Client: My target is a YCII-related domain-containing protein from Bacteroidota: MKKFVVIYHAPAAAMAGMATATEEEKAKGMAAWMAWKAQHDSHILDFGAPLMGGQRLEAGGKWANSANEVSGYSLVQAESAEQLRGMLENHLHLAWAPGCAIEIHEAVPM

The starting design is an 81-residue minibinder: SKKLAEAIKKILDQIEDPVVKAFLEEVVEALMEGKYAELYSMNFSDEMSEEQREEFIELLKEIIEELEKEEKKEKKKKKNQ

Predicted starting complex, target first:
């Protein structure tokens, strides 16, 4: 199988909305993540975690907040990018809020 | 709420497979207590067969439906304030 990094994106407005989410909304979201995890468990190398506090440094510059809106990651194995795309096509993250997105990158073995 | 807890208990009490029941009880407890770190570390494929995992997923979808009903009630309460 090939190894992939899955990057979840969420705009700042969606992240701010989490602060006002009810306990039931939070539990529903986590339960849906667990259903996805259970469905694809043999493909998941690292379920991942929510990410916050993104910072970026460029040559000659200073550390600044990242504008990439990265909100989480997973490490997944699949036979192909096509198979992985199928596992993610109806992923709950895409329905969480406008502007949410999923990005995949193959980790090339060295 | 008492009605949410009763609905979830009814789902859990009807489970015959003790492995499926134990996993789902652990997930429900962590969800209700907000202990999400425990959920992140769960491994399903080492502990459940594919058939057990499919049953777990279907029951978890039923629990998601109950949580969605409670979510709608909470949104109604916010509108009425």
């Amino acid at each position: 199988m090939k190894k992939f990094v899955v990057i979840y994106h969420a705009p700042a407005a969606a992240m701010a909305g989490m602060a006002t989410a009810t306990e039931e909304e939070k539990a529903k979201g986590m339960a849906a993540w667990m259903a996805w995890k259970a469905q694809h468990d043999s493909h998941i190398l690292d379920f991942g975690a929510p990410l916050m506090g993104g910072q970026r440094l460029e040559a000659g510059g200073k550390w600044a907040n990242s504008a990439n809106e990265v909100s989480g990651y997973s490490l997944v194995q699949a036979e192909s990018a096509e198979q992985l795309r199928g596992m993610l096509e109806n992923h709950l993250h895409l329905a969480w809020a406008p502007g949410c997105a999923i990005e995949i990158h193959e980790a090339v073995p060295m | 709420s008492k009605k949410l807890a009763e609905a979830i208990k009814k789902i859990l009490d009807q489970i015959e497979d003790p492995v499926v029941k134990a996993f789902l009880e652990e997930v429900v407890e962590a969800l209700m207590e907000g202990k999400y770190a425990e959920l992140y570390s769960m491994n399903f494929s080492d502990e459940m067969s594919e058939e057990q995992r499919e049953e777990f997923i279907e029951l978890l979808k039923e629990i998601i439906e109950e949580l969605e009903k409670e979510e709608k009630k909470e949104k109604k309460k916010k509108k009425n304030q």

What is the site like?

Consultant: All structures here are computed models, and their effects on binding are predicted, not measured. The site is mostly helical. Target Met30, Met34, Phe47 and several alanines form a nonpolar middle, with Glu24, Glu25 and Lys28 at one end and Lys37 and Asp41 at the other. The binder lays helix 4 along it, covers Met30 with helices 2 and 3, and meets Asp41 with a loop.

Client: Is N43P/L67F/E71I likely to harm binding?

Consultant: Yes, likely very harmful. The binder docks differently: its helix 4 positions 67 and 71 leave the area around target Lys28, with Phe67 reaching target Met34 and Ile71 target Lys37. Binder Glu71's salt bridge to target Lys28 is gone, though no single edit can be blamed.

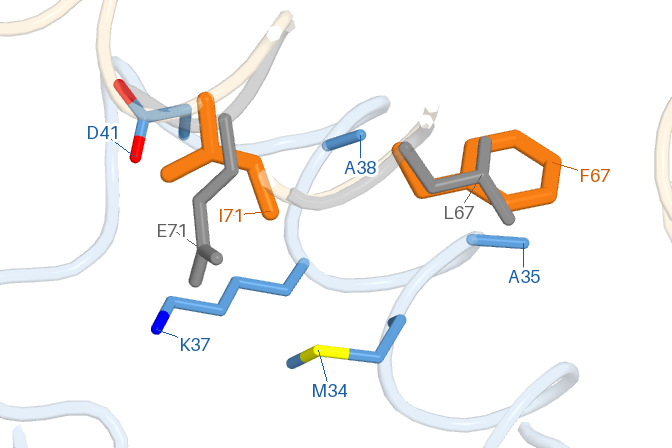
E71I and L67F near target Met34, Ala35, Lys37 and Ala38, with the old binder overlaid on the new pose, old side chains gray, new ones orange and target residues blue. In every panel, a dashed line is a polar contact in that particular model; the text counts only contacts that most of the models share.

Client: Is L39I/F44R/E70K likely to make the binder stickier?

Consultant: No, likely far less sticky. The binder's loop loses Phe44's packing on target Lys37, Ala38 and Asp41, along with backbone hydrogen bonds to Asp41. In helix 3, binder Ile39 keeps target Met30 but loses Met34. Binder Lys70 removes a like-charge pairing with target Glu24, apparently too little compensation.

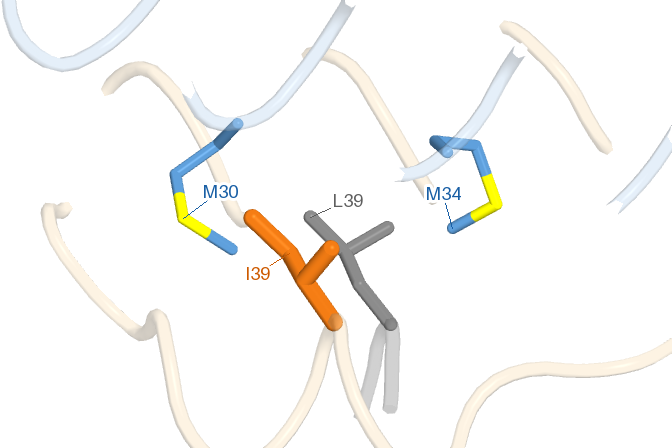
L39I beside target Met30 and Met34.

Client: Would L67F/K76A gain or lose affinity?

Consultant: It is predicted to lose a great deal. The pose shifts, carrying binder residue 67 from target Ala27 and Lys28 to Met34 and Ala35. Binder residue 76 has no stable contact either way, so the ring may be hard to accommodate in this design.

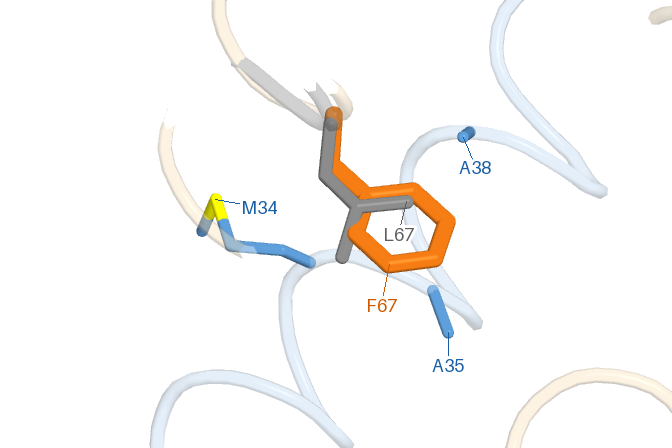
L67F near target Met34, Ala35 and Ala38, with the old binder overlaid on the new pose.

Client: Is N43P/I57A/I64A likely to be harmful?

Consultant: No, likely beneficial, and it becomes the baseline. In helix 4, binder Ala57 trades target Ala38 for Ala35, while Ala64 only grazes the target. Binder Lys61 now reaches target Ala35, and binder Glu54 hydrogen-bonds to target Gln39. Smaller side chains may let the helices settle together, and Pro43 may stiffen the binder's loop, but their effects cannot be separated.

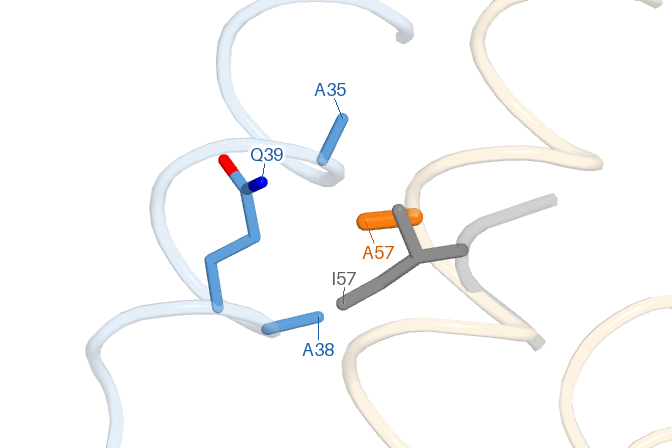
I57A beside target Ala35, Ala38 and Gln39.

Client: Should L39I/Y40D make that baseline stickier?

Consultant: No, likely far less sticky. Binder Tyr40 covers target Met30, Phe47, Ala49 and Pro50, whereas Asp40 hardly reaches that patch, and binder Ile39 loses target Met30. A short, charged side chain probably suits this oily surface poorly.

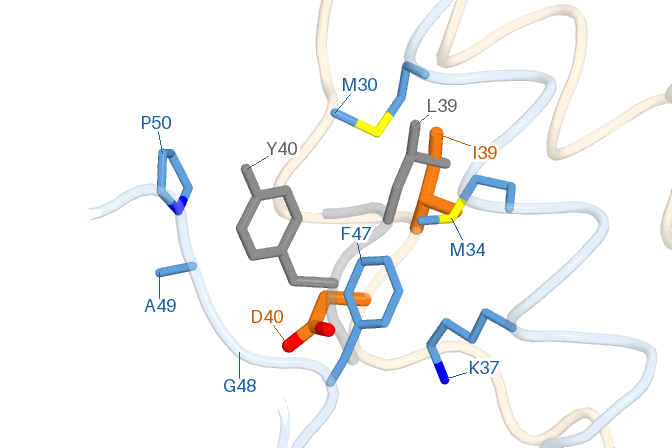
Y40D and L39I near target Met30, Met34, Lys37 and Phe47.

Client: Is S45D/L67W likely to gain or lose affinity?

Consultant: Likely to lose it. In the binder's loop, Asp45 keeps the backbone hydrogen bond to target Asp41 but loses serine's additional one, and puts acid beside acid. Binder Trp67 retains target Ala27 but not Lys28. Either edit could contribute.

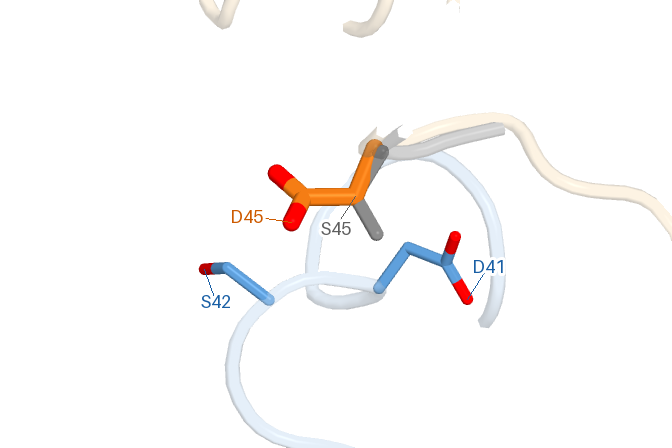
S45D beside target Asp41 and Ser42.

Client: Would V27I/Y40I/E54A harm binding?

Consultant: Yes, likely harmful. Binder Ile40 gains a backbone hydrogen bond to target Lys37 but keeps only Phe47 of tyrosine's packing partners, suggesting that nonpolar character alone is insufficient. Binder Ala54 gives up the bond to target Gln39, and Ile27, in binder helix 2, loses a faint contact with target Met34.

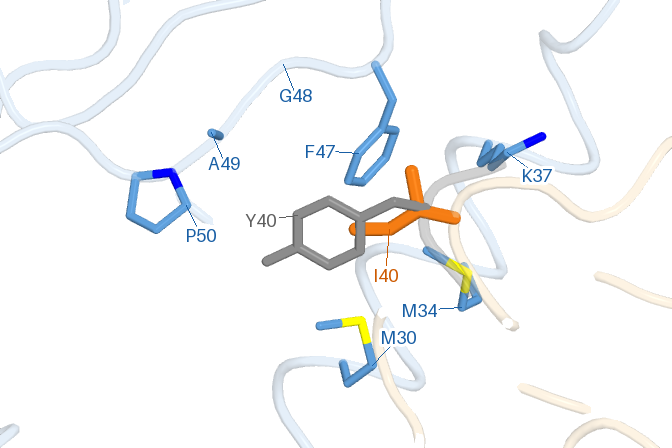
Y40I near target Met30, Lys37, Phe47 and Pro50.

Client: Is L67F/E74R likely to make it stickier?

Consultant: Yes, likely stickier, and both edits join the baseline. Binder Phe67 stays on target Ala27 and Lys28, as leucine does. Binder Arg74 forms a salt bridge with target Glu24 where glutamate has no lasting contact, and binder Glu68 gains one with target Lys28. The new charge pairing or the earlier alanines may explain why the ring now fits without displacing the binder.

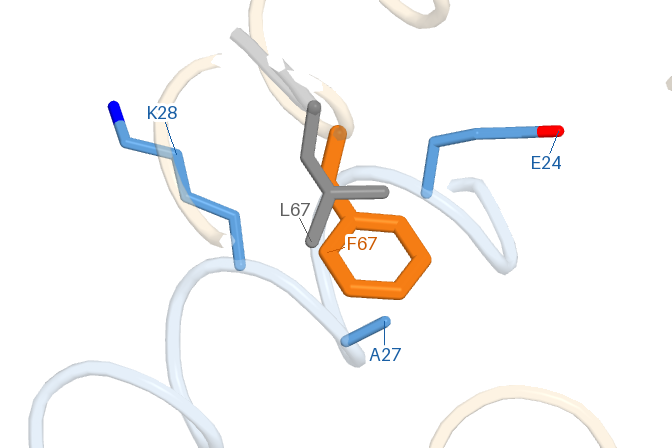
L67F beside target Glu24, Ala27 and Lys28.

Client: Would E54N/K61Q/E71I gain or lose affinity?

Consultant: Likely neither; predicted affinity holds, and the baseline stays. Binder Asn54 and Gln61 largely let go of target Gln39 and Ala35. Binder Ile71 removes an acid near target Glu25 and lies against Glu24, Glu25 and Lys28, so gains and losses may cancel.

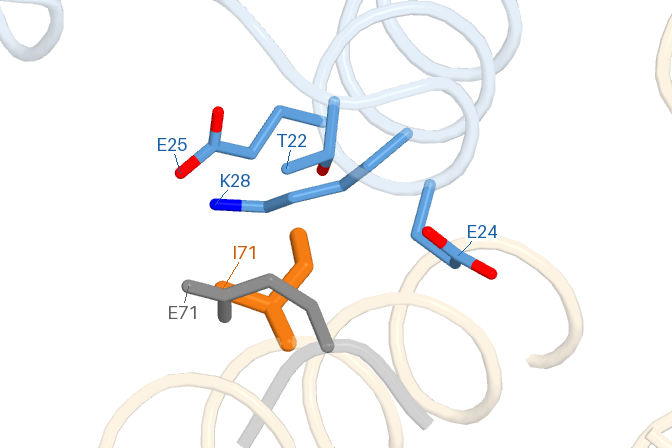
E71I beside target Glu24, Glu25 and Lys28.

Client: Is L39I/E70R likely to be harmful?

Consultant: Yes, likely severely so. The binder adopts another pose, with its residue 39 leaving target Met30 and Met34 for Lys28. Binder Arg70, rather than pairing with target Glu24, bonds to the backbone of target Ala38. These contacts do not reveal which edit drives the move.

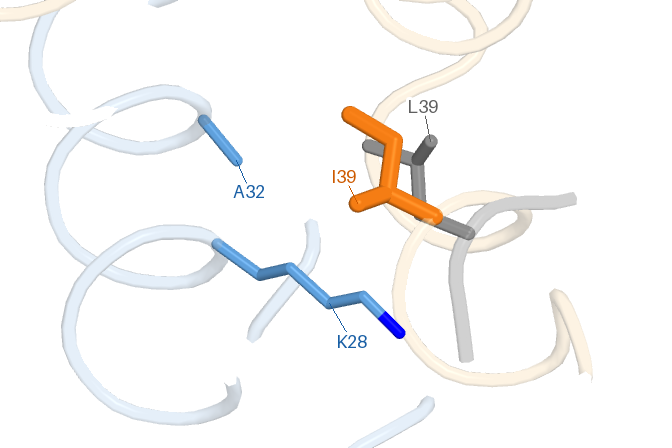
L39I near target Lys28 and Ala32, with the old binder overlaid on the new pose.

Client: Could V27F/F44E make it stickier?

Consultant: No, likely much less sticky. In a changed pose, binder residue 27 moves from target Met34 to Lys28, and binder Glu44 keeps none of phenylalanine's contacts. Replacing a ring with an acid next to target Asp41 plausibly both removes packing and adds repulsion.

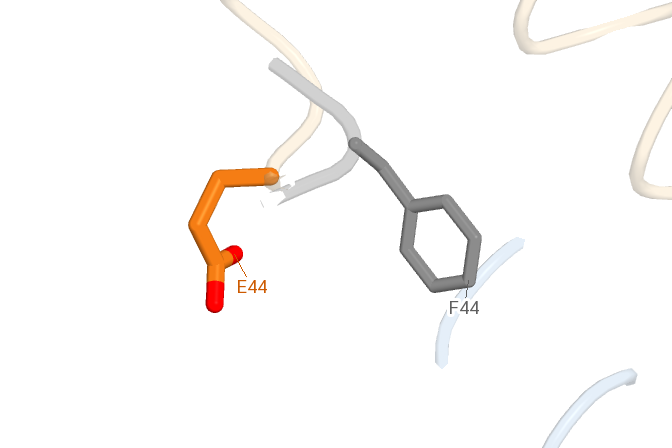
F44E, with the old binder overlaid on the new pose and no target residue close enough to draw.

Client: Is V27R/Y40F/E54Q expected to gain or lose affinity?

Consultant: It is expected to lose heavily. Binder Phe40 keeps target Met30 and Phe47 and adds Trp33 and Met34, while binder Gln54 still bonds to target Gln39. However, binder Arg27 abandons target Met34, and binder Met42 loses its backbone bond to target Lys37. A charge at the nonpolar center may be the problem, but this trial does not isolate it.

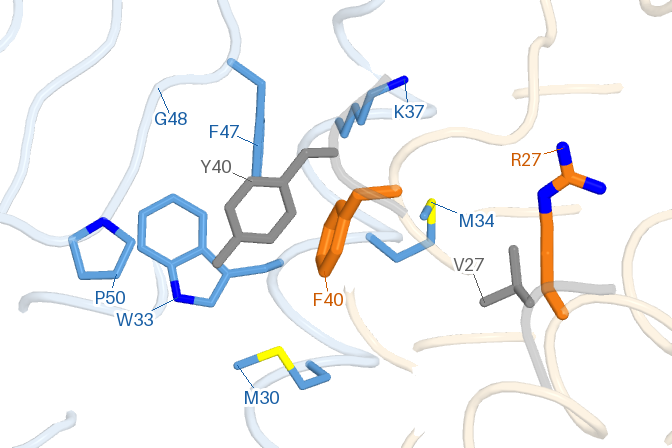
Y40F and V27R near target Met30, Trp33, Met34 and Phe47.

Client: Is A57W/R74Q likely to hurt binding?

Consultant: Yes, likely badly. No reliable pose emerges, so the new contacts are unknown. Tryptophan may be too bulky where binder Ala57 meets target Ala35, and glutamine cannot reproduce binder Arg74's salt bridge to target Glu24.

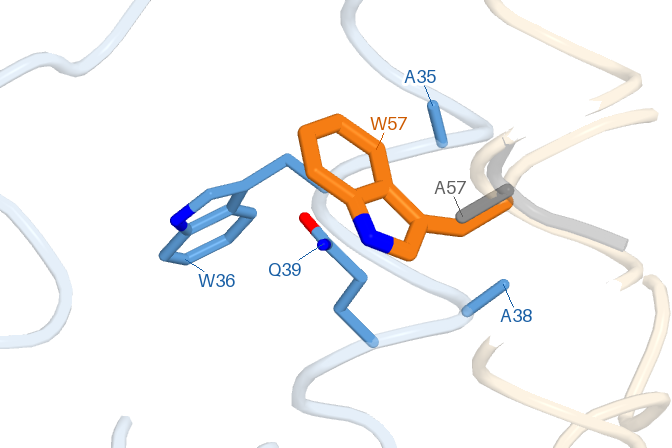
A57W near target Ala35, Trp36, Ala38 and Gln39, with the variant overlaid on the earlier design's pose.

Client: Would Y36W/R53N make it stickier?

Consultant: No, likely far less sticky. In the baseline, binder Tyr36 in helix 3 and Arg53 in helix 4 hydrogen-bond to the target backbone at Ala27 and Ala38, respectively. Both bonds vanish and the binder relocates, its Trp36 landing near target Asn90 and Leu92. Those bonds may help set the alignment.

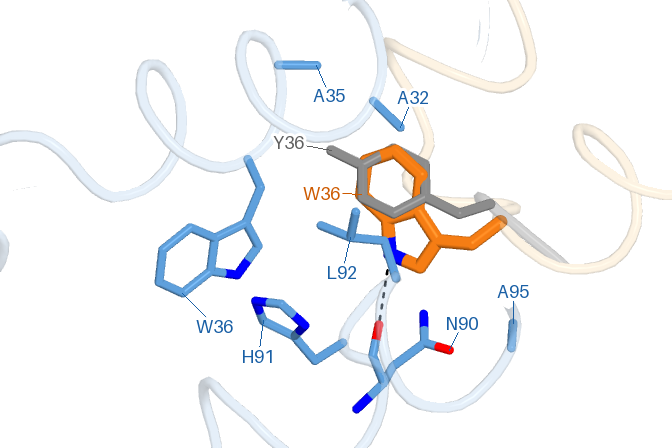
Y36W near target Ala32, Ala35, Asn90, His91 and Leu92, with the old binder overlaid on the new pose.

Client: Is F56L/K61L likely to gain or lose affinity?

Consultant: Likely to gain, and it becomes the baseline. Binder Leu56 keeps the contact with target Ala38, while binder Leu61 extends from target Ala35 to Ala32 as well. Leucine plausibly suits this alanine-rich face better than lysine, though either edit could be responsible. The predicted gain comes despite losing binder Glu54's bond to target Gln39.

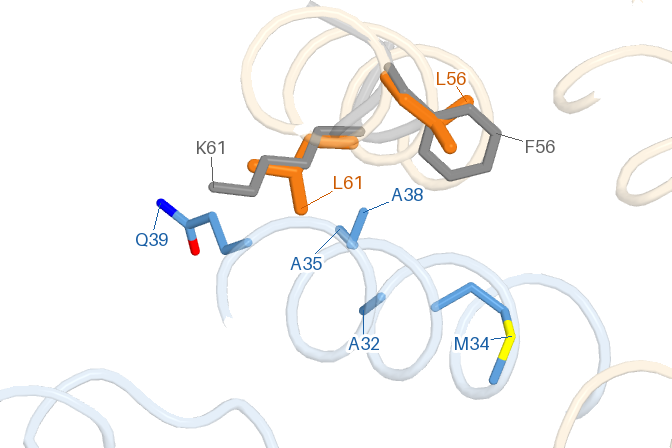
K61L and F56L beside target Ala32, Ala35 and Ala38.

Client: Would V27A/R53L be harmful?

Consultant: Yes, likely very harmful. Binder Ala27 scarcely reaches target Met34, which valine rests against. Binder Leu53 still touches target Ala38 but cannot supply arginine's hydrogen bond, and binder Tyr36 and Phe44 lose their bonds to target Ala27 and Asp41. The disturbance seems to spread across the interface.

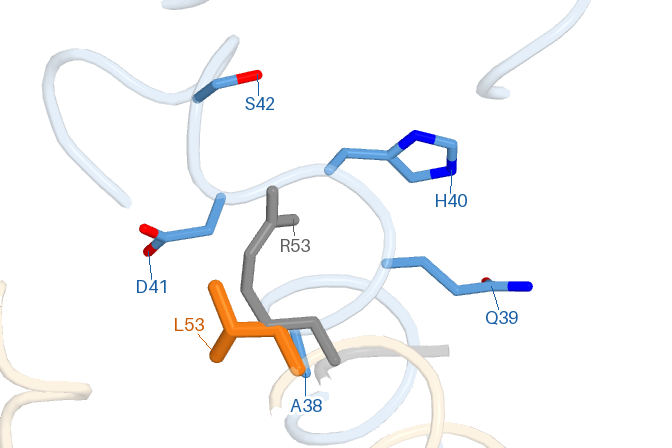
R53L beside target Ala38, Gln39 and Asp41.

Client: Should Y36M/F67S/E71K make it stickier?

Consultant: No, likely much less sticky. Binder Met36 keeps target Met30 but loses Lys26 and the bond to Ala27. Binder Ser67 gives up the ring's packing, and binder Lys71 only brushes target Glu25 despite the opposite charge. Losing both rings probably leaves this end poorly covered.

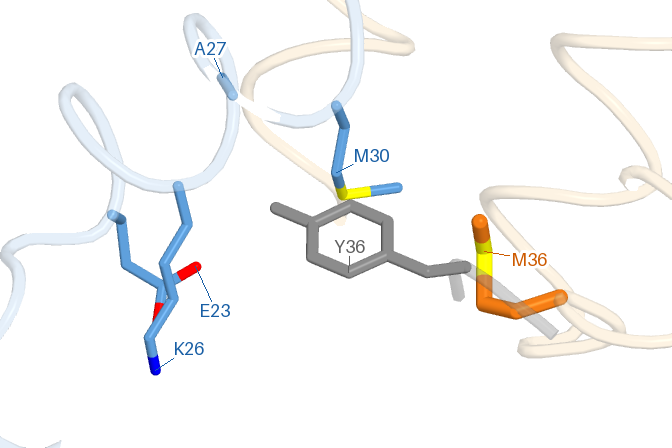
Y36M near target Lys26, Ala27 and Met30.

Client: Which design is best overall?

Consultant: The one carrying N43P/F56L/I57A/K61L/I64A/L67F/E74R, which has a confidently modelled interface and is predicted to bind far better than the start: SKKLAEAIKKILDQIEDPVVKAFLEEVVEALMEGKYAELYSMPFSDEMSEEQREELAELLLEIAEEFEKEEKKRKKKKKNQ

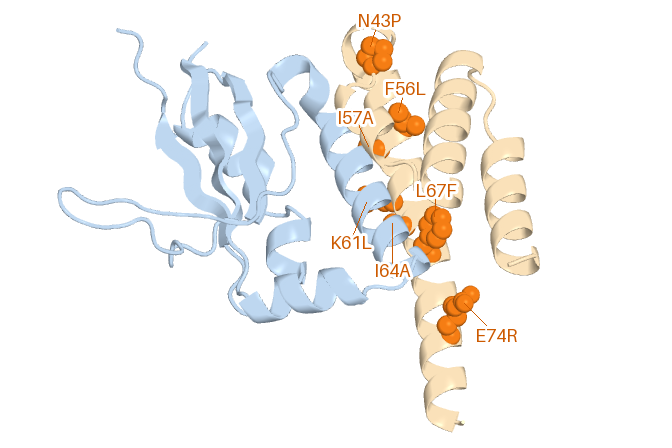
The final complex, with the target pale blue, the binder pale orange and side chains that differ from the start as orange spheres.

Client: What does this target want from a binder?

Consultant: The predictions favor nonpolar cover over target Met30, Met34 and Phe47, supplied by binder Val27, Leu31, Leu39 and Tyr40. They favor keeping binder Tyr36 and Arg53 bonded to the target backbone, and binder Phe44 and Ser45 against target Asp41. Along binder helix 4, they favor alanine at 57 and 64, leucine at 56, 60 and 61, and Phe67 in company with Arg74, which pairs with target Glu24.

They disfavor variants with charges at binder positions 27, 40, 44 or 45, isoleucine at 39, or tryptophan at 36, 57 or 67. Because the edits come in groups, these preferences are inferences, and Phe67 shows how much a side chain's predicted fit can depend on the rest of the design.